A nanobody against an archaeal CoA-binding protein

An isoleucine sits on a helix of a CoA-binding protein from Thermoplasmata, offering a hydrophobic side chain between polar neighbors. Around it, helices and loops form the site approached here by a 117-residue nanobody. All structures and effects on binding are computed estimates, untested by experiment.

The target sequence: MRIMLIKNEDKILKIAKNAKNVAVVGISENKERASYQISQQIKDRYNLFMVNPRYYGKEILGKKVYASLKDIEEKIDIVNVFRNPKFIEEILREAVEINAKVVWLQPGSENMELIEKYKDKIDIIYNSCLGVVSKMIK

The starting nanobody: QVQLQESGGGLVQPGGSLRLSCAASGSTLFIFRMGWYRQAPGKQRELVAAINILDNINYADSVKGRFTISRDNAKNTVYLQMNSLKPEDTAVYYCTALTFFGDPNYWGQGTQVTVSS

Computed backbone of the complex, before any changes:
């Protein structure tokens, strides 16, 4: 029913610990970008699914890049988002449509209006970094 | 909007030490990585040291073992401890910041470091 906004540190850690399949929305081929560096950090813990229509058909960190979340056949536990807040509504809509377990808005991607609009439809994490949290697992 | 303020530059003898500080203000929640570039007269800017929020650190080969980068999360500040300074370390040192969604790096105004007898 509803842990629509996940702020509890123990719950956030449990989500990161139990996840297997992570979609990386906004992945870049630029090795200086946070999306690349965080994905490189976590690639041995999670099965990563790269999503960015700009890079569709390319390979990043050894993974083919999808144009859309909806093209991924596997069940997604975490939708890990690196996007300007103005462009996250389609990602939220797609995450709900594929029944992803949680949307994780990396710092700077949060949009409070959209979080409020979608909090009853899907669990959302914001103001937290999956890369940092995943280092705390053990 | 991120603003970066460097401090700690100056004139120092070879073998001496300096500590640079860079304080970030504004939209600091968006910062993924902070660091230092330097530019010597007639040369291109080069990376000196950087640290991201995962505590991954990169050093230029020319400064490894002599320089140490660190951060204070509560103050949104990074430090560059520069030991065993050499004349070739003479440069303007620029603080930089990179955001999570990869917009352009933010740059400070620069601070001069001069290593001379």
């Amino acid at each position: 029913m509803r842990i629509m906004l996940i702020k509890n540190e123990d719950k956030i850690l449990k989500i990161a610990k139990n996840a297997k399949n992570v979609a990386v929305v906004g992945i870049s081929e630029n090795k200086e970008r946070a999306s690349y560096q965080i994905s490189q950090q976590i690639k041995d813990r999670y099965n990563l699914f790269m999503v960015n229509p700009r890079y569709y058909g390319k390979e990043i960190l050894g993974k083919k890049v999808y144009a859309s979340l909806k093209d991924i056949e596997e069940k997604i536990d975490i939708v890990n988002v690196f996007r300007n807040p103005k462009f996250i509504e389609e990602i939220l809509r797609e995450a709900v449509e594929i029944n992803a377990k949680v949307v994780w808005l990396q710092p700077g991607s949060e949009n409070m209006e959209l979080i409020e609009k979608y909090k009853d439809k899907i669990d959302i994490i914001y103001n937290s970094c999956l890369g940092v949290v995943s280092k705390m697992i053990k | 909007q991120v603003q970066l303020q460097e401090s700690g530059g100056g004139l120092v003898q070879p073998g001496g030490s300096l500590r640079l500080s860079c304080a970030a203000s504004g939209s600091t929640l968006f910062i993924f990585r902070m660091g230092w570039y330097r530019q010597a007269p007639g040369k291109q800017r080069e990376l000196v040291a950087a640290i991201n929020i995962l505590d991954n650190i990169n050093y230029a080969d020319s400064v490894k073992g002599r320089f140490t980068i660190s951060r204070d999360n509560a103050k949104n500040t990074v430090y560059l401890q520069m030991n065993s300074l050499k004349p070739e370390d003479t440069a303007v040192y620029y603080c930089t910041a990179l955001t999570f969604f990869g917009d352009p790096n933010y740059w400070g105004q620069g601070t001069q470091v001069t290593v001379s007898s």

Residues are numbered sequentially along each chain, with no antibody scheme. The isoleucine is the target's I38, and the binder's F32, L54 and F100 all rest against it. Nearby, the binder's R33 forms a salt bridge with the target's E32. Mutations are always in the binder, and each design is compared with its parent, the best design so far.

With L98→K in CDR3, the modeled complex seems far more loosely bound. The leucine only grazes the target's E32 and R33, yet the lysine version has no reliable placement on the target. Such light contacts don't explain the loss, and the starting design stays the parent.

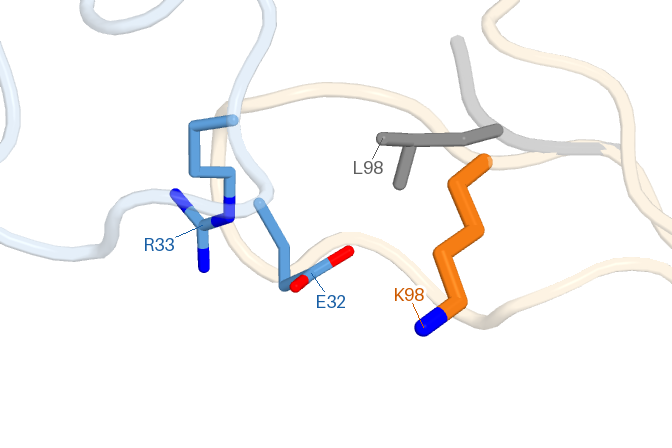
L98→K laid onto the parent's pose near target E32 and R33, with the old side chain gray, the new one orange and the target's residues blue. Dashes in these pictures mark polar contacts in a single prediction; the description keeps to bonds found in a majority of the models.

The next change is F32→L in CDR1, and the predicted outcome is a steep decline in binding. The phenylalanine lies against the target's A34, Q37 and I38, while the leucine design finds no convincing pose. Leucine is also hydrophobic, which suggests that this helix surface needs the ring's size or flatness.

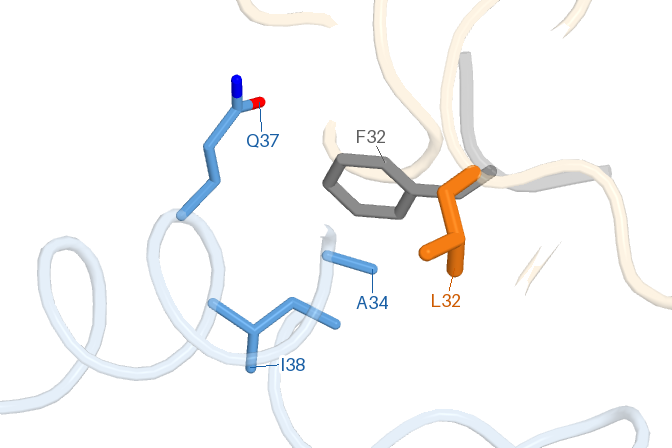
F32→L laid onto the parent's pose beside target A34, Q37 and I38.

Relative to the parent, F30→V in CDR1 makes the predicted interaction stronger. Both side chains pack against the target's G108, so the contacts don't explain the gain. A small residue may simply fit more easily beside this loop. V30 is carried forward in the new parent.

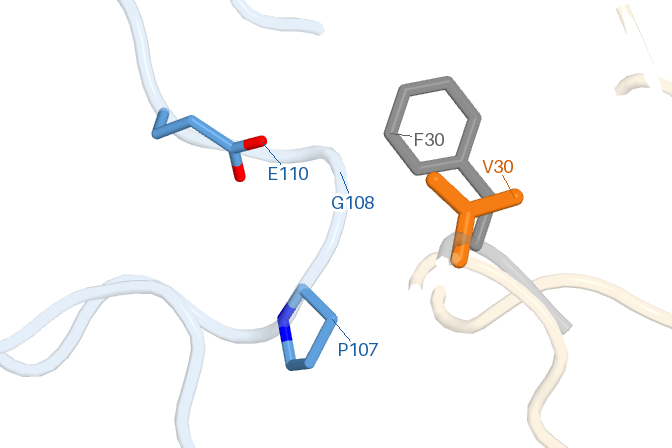
F30→V beside target P107, G108 and E110.

For F32→Y, R33→F, I53→L and G102→I together, the computed result is a large loss of engagement. No dependable pose emerges. In the parent, F32 covers the helix, R33 pairs with the target's E32, I53 meets the target's C129 and V132, and G102 skims the target's R33. Phenylalanine cannot make a salt bridge, which is one possible cause among several.

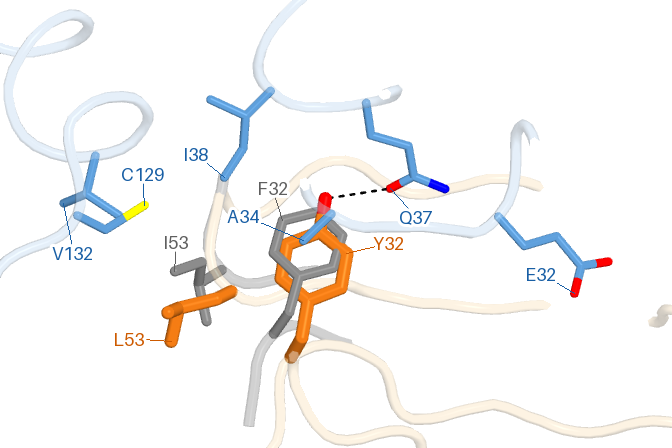
F32→Y and I53→L with target E32, A34, Q37, I38, C129 and V132.

With F100→K in CDR3, the complex is predicted to be much more loosely bound. The parent's ring nestles among the target's A34, I38, F82, P107 and C129, and without it the binder's position is uncertain. These surroundings are largely nonpolar and probably offer little to compensate for burying a charge.

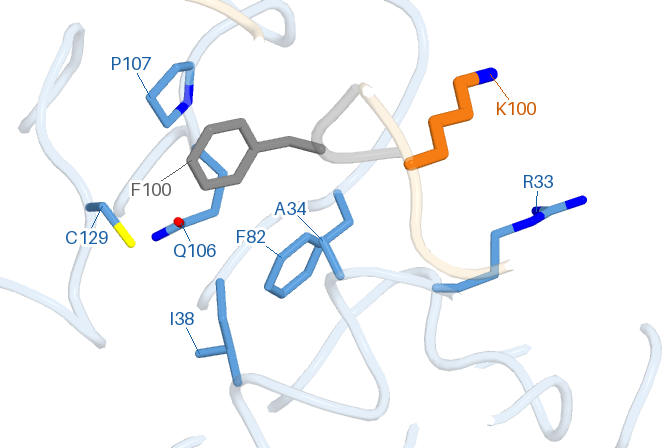
F100→K laid onto the parent's pose among target A34, I38, F82, P107 and C129.

Another design combines V30→R, N56→L, L98→N and F100→V, and predicted binding declines sharply. It has no trustworthy pose. The mutations replace the valine on the target's G108, the asparagine that hydrogen-bonds to the target's Q41, a lightly touching leucine and the ring at 100. Valine would fill much less of the ring's space, though its share of the loss is unknown.

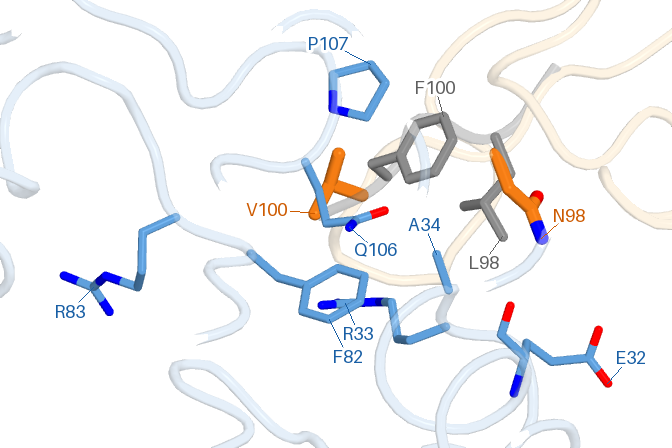
F100→V and L98→N laid onto the parent's pose near target E32, R33, A34, F82 and P107.

Against the parent, F32→L, L54→R, F100→R and F101→S make the modeled interaction far weaker, with no settled pose. L54 in CDR2 normally packs against the target's I38, Q41, G131, V132 and K135, and F101 against its F82, R83, N84 and G108. Much of the hydrophobic face becomes charged or polar here, and F32→L is already costly alone.

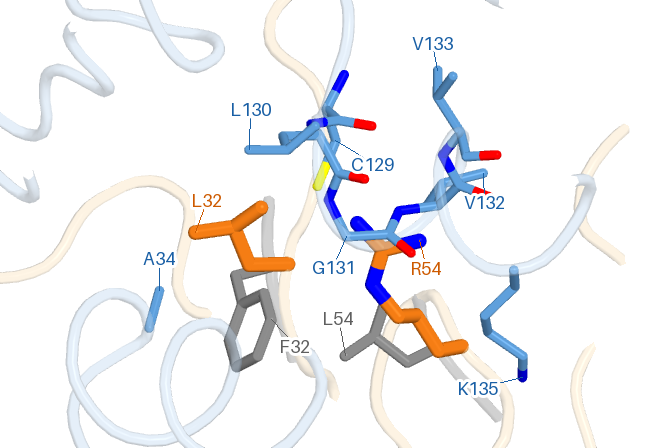
L54→R and F32→L laid onto the parent's pose near target A34, G131, V132 and K135.

The expected effect of L54→V, N56→F, F100→V and G102→S on engagement is a heavy loss. The binder cannot be placed with confidence. Both valines are shorter than the residues they replace on the target's I38, and phenylalanine cannot keep the hydrogen bond from N56 to the target's Q41. Either change could matter, as could giving up a flexible glycine.

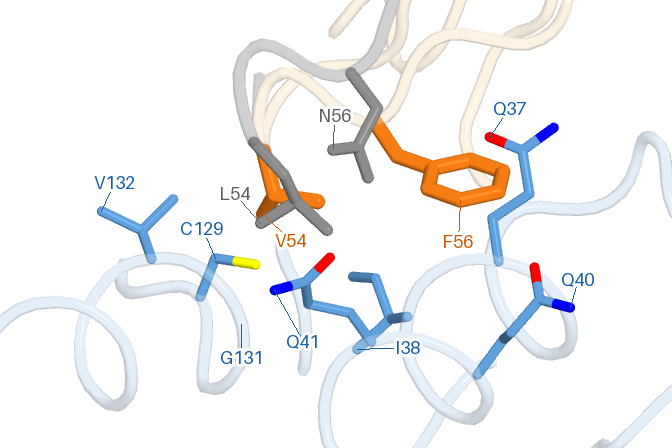
L54→V and N56→F with target Q37, I38, Q41, G131 and V132.

With F100→L, the modeled complex seems much more loosely bound, and again lacks a reliable pose. This mutation stands alone and adds no charge. The hollow between the target's I38 and P107 therefore appears to need more than hydrophobicity, perhaps the breadth and rigidity of a ring.

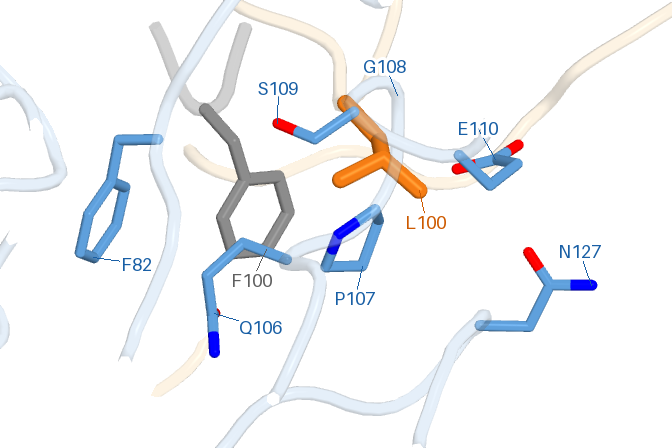
F100→L laid onto the parent's pose near target F82, Q106, P107 and G108.

The binder next takes L29→S, D55→G, L98→K and F101→V, and predicted binding improves. L29 packs on the target's N127, whereas serine only brushes it and P107. D55 grazes the target's K135, and glycine makes no lasting contact. K98 now packs against the target's E32, a plausible neighbor for a positive charge, although no salt bridge is seen. V101 keeps the target's F82 and R83 but gives up N84, G108 and a backbone hydrogen bond to its R33. Elsewhere, I53 loses the target's C129 and F100 loses its F82.

The design thus advances while shedding contacts, and no single mutation can take the credit. Since L98→K alone is very unfavorable in the starting design, its effect apparently depends on the residues around it. All four mutations pass into the new parent.

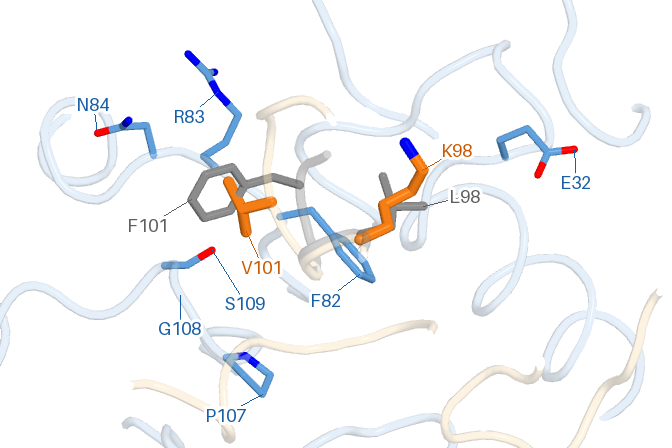
F101→V and L98→K with target E32, F82, R83, N84 and G108.

Relative to this parent, N52→T, K98→L, F100→M and V101→F make the predicted interaction weaker. T52 loses the asparagine's hydrogen bond to the target's Q37, and L98 only skims the target's E32. M100 keeps the target's A34 and P107 and adds Q106, but leaves I38 and C129. F101 regains its backbone hydrogen bond and spreads along the target's loops, while I53 recovers C129. Those gains may not make up for the losses on the helix.

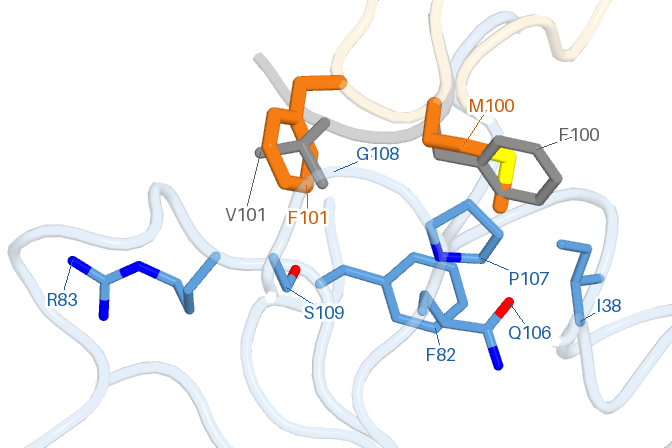
V101→F and F100→M with target I38, F82, R83, Q106, P107 and G108.

When F32→L is applied to the current parent, the computed outcome for engagement is a large loss. The ring still packs on the target's A34, Q37 and I38 in the parent, and leucine again leaves the pose unresolved. The same result in two backgrounds strengthens the case for phenylalanine here.

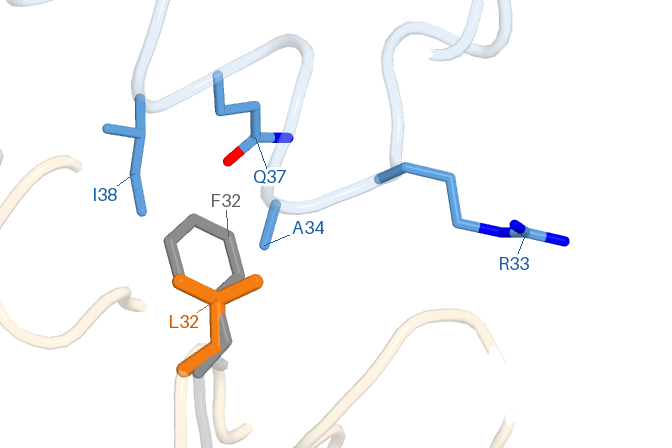
F32→L laid onto the parent's pose near target R33, A34, Q37 and I38.

With I53→V, N56→T, V101→P and G102→S, the complex is expected to be far more loosely bound, and no clear pose forms. In the parent, I53 rests on the target's V132 and V101 on its F82 and R83, while N56 and G102 make only glancing contacts. Adding proline and removing glycine side by side could reshape CDR3, but this design can't isolate that effect.

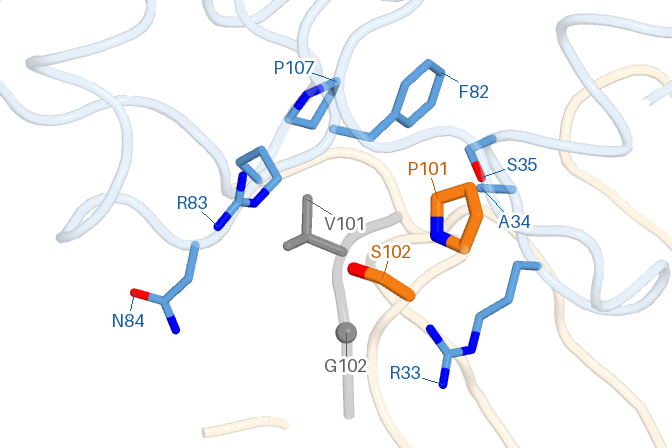
V101→P and G102→S laid onto the parent's pose near target R33, F82, R83 and N84.

A single change, V101→W, gives a decline in predicted binding. Tryptophan keeps valine's contacts with the target's F82 and R83, extends to N84, P85 and G108, and hydrogen-bonds to the G108 backbone. I53 also regains the target's C129. The contacts don't account for the decline, and they show that touching more of the target need not improve a design.

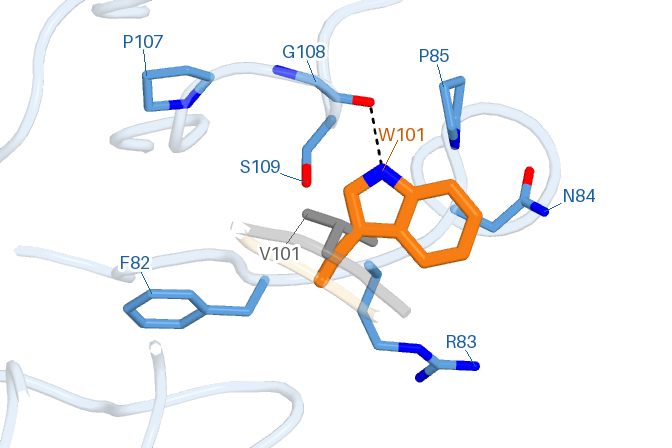
V101→W with target F82, R83, N84, P85 and G108.

Compared with the parent, S29→F, N52→H, I53→W and G102→Q make the modeled interaction much weaker. There is no credible pose to inspect. Every replacement is larger, including those at N52, which hydrogen-bonds to the target's Q37, and I53, which lies on its V132. Crowding in CDR2 is one plausible reading.

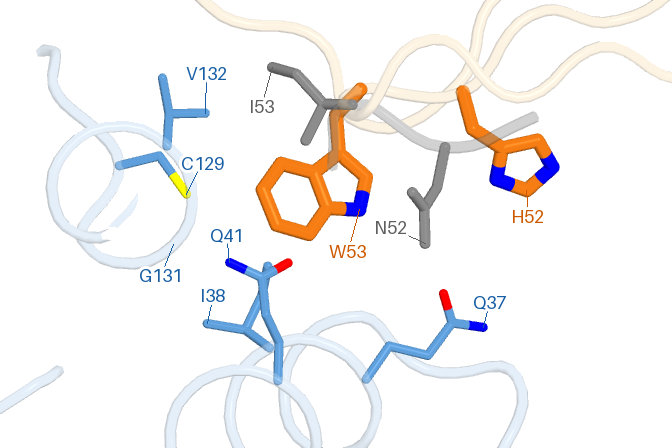
I53→W and N52→H with target Q37, I38, Q41, C129 and V132.

The predicted result of N52→Y, K98→N, F100→M and V101→I is a severe loss of engagement. The binder's placement becomes unreliable. The design replaces the residues that meet the target's Q37, E32, I38 and F82, respectively. An earlier design holds a pose with M100, so methionine alone seems unlikely to explain this one.

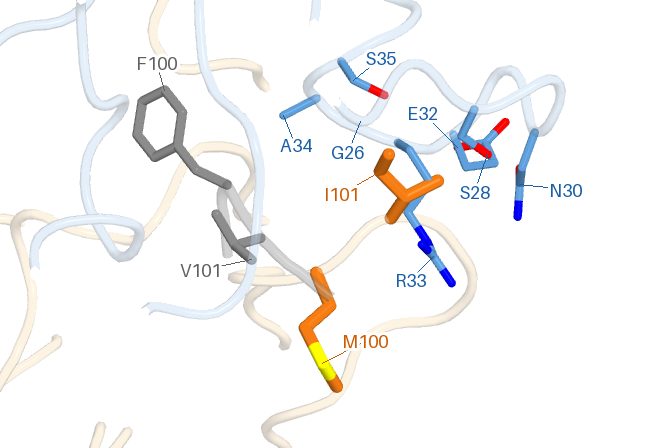
V101→I and F100→M laid onto the parent's pose near target E32, R33, A34 and S35.

With F32→Q, I53→A, L54→K and F100→K, the computed complex seems far more loosely bound and has no well-defined arrangement. All the hydrophobic side chains on the target's I38 become polar or charged, and the one on its V132 at position 53 shrinks to a methyl group. F100→K is damaging by itself in an earlier parent, so the others' effects remain unclear.

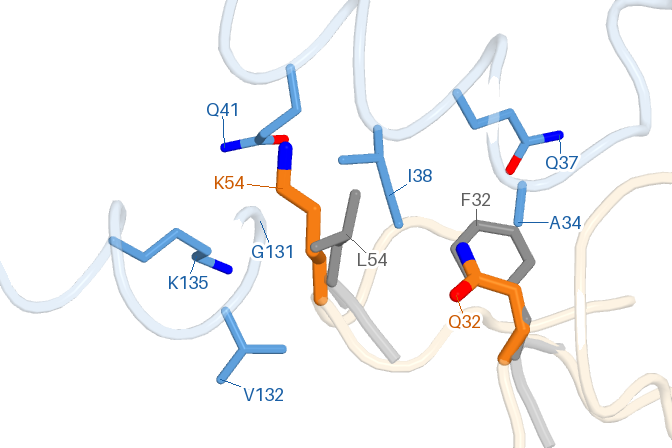
L54→K and F32→Q laid onto the parent's pose near target A34, Q37, I38, Q41, V132 and K135.

The binder receives S29→D, V30→A, L54→I and F100→Y, and predicted binding falls steeply. A pose survives, with modest changes. D29 no longer brushes the target's N127, and A30 grazes its P107 and G108 as valine does. I54 keeps the backbone hydrogen bond to the target's K135 but loses V132, while Y100 has the same partners as phenylalanine. Poorer packing at 54 or a hydroxyl in nonpolar surroundings might contribute, but the contacts don't explain a drop this large.

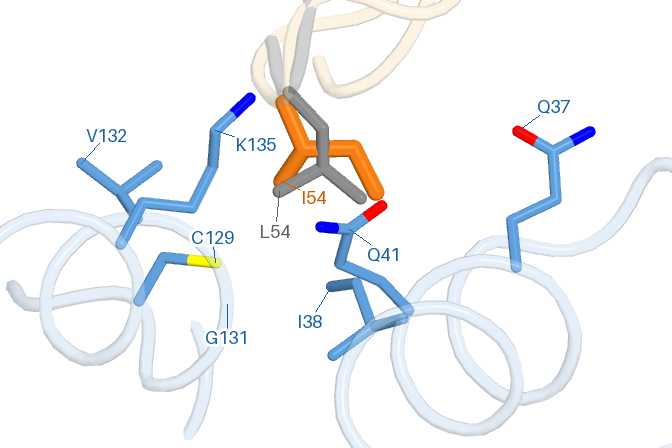
L54→I with target I38, Q41, G131, V132 and K135.

The best design overall carries L29→S, F30→V, D55→G, L98→K and F101→V. It is predicted to bind far better than the start, with a confidently modeled interface.

Its sequence: QVQLQESGGGLVQPGGSLRLSCAASGSTSVIFRMGWYRQAPGKQRELVAAINILGNINYADSVKGRFTISRDNAKNTVYLQMNSLKPEDTAVYYCTAKTFVGDPNYWGQGTQVTVSS

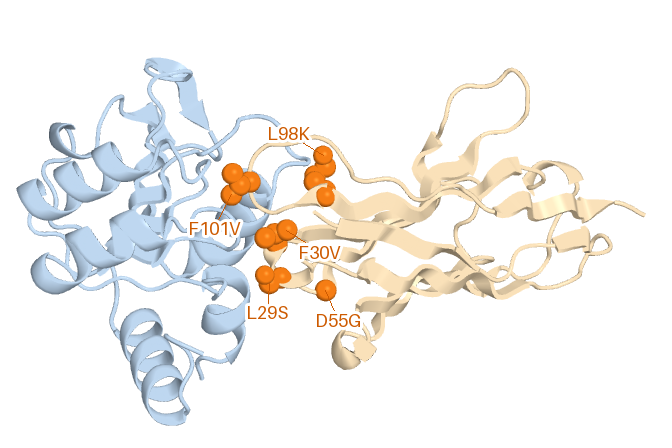
The whole final complex, with the target pale blue, the binder pale orange and the side chains that differ from the start as orange spheres.

For this target, the predictions favor a hydrophobic core built around its I38. The clearest preferences are for phenylalanine at binder position 32, against the target's A34, Q37 and I38, and at position 100, reaching across to its P107 and C129. Even leucine is a poor substitute at either position. Binder I53 and L54 extend this core to the target's V132, with N52 hydrogen-bonding to the target's Q37 and binder R33 pairing with the target's E32. These seem worth keeping, though they are only ever changed alongside other residues.

At the edges, the predictions favor smaller side chains: valine over phenylalanine at binder position 30, and valine over tryptophan at 101. Lysine at 98 sits against the target's E32 in the best design, but is supported only in company with S29, V30, G55 and V101. The changes to avoid are shrinking either core ring, placing a charge in the core, and adding bulk at the rim just to gain contacts.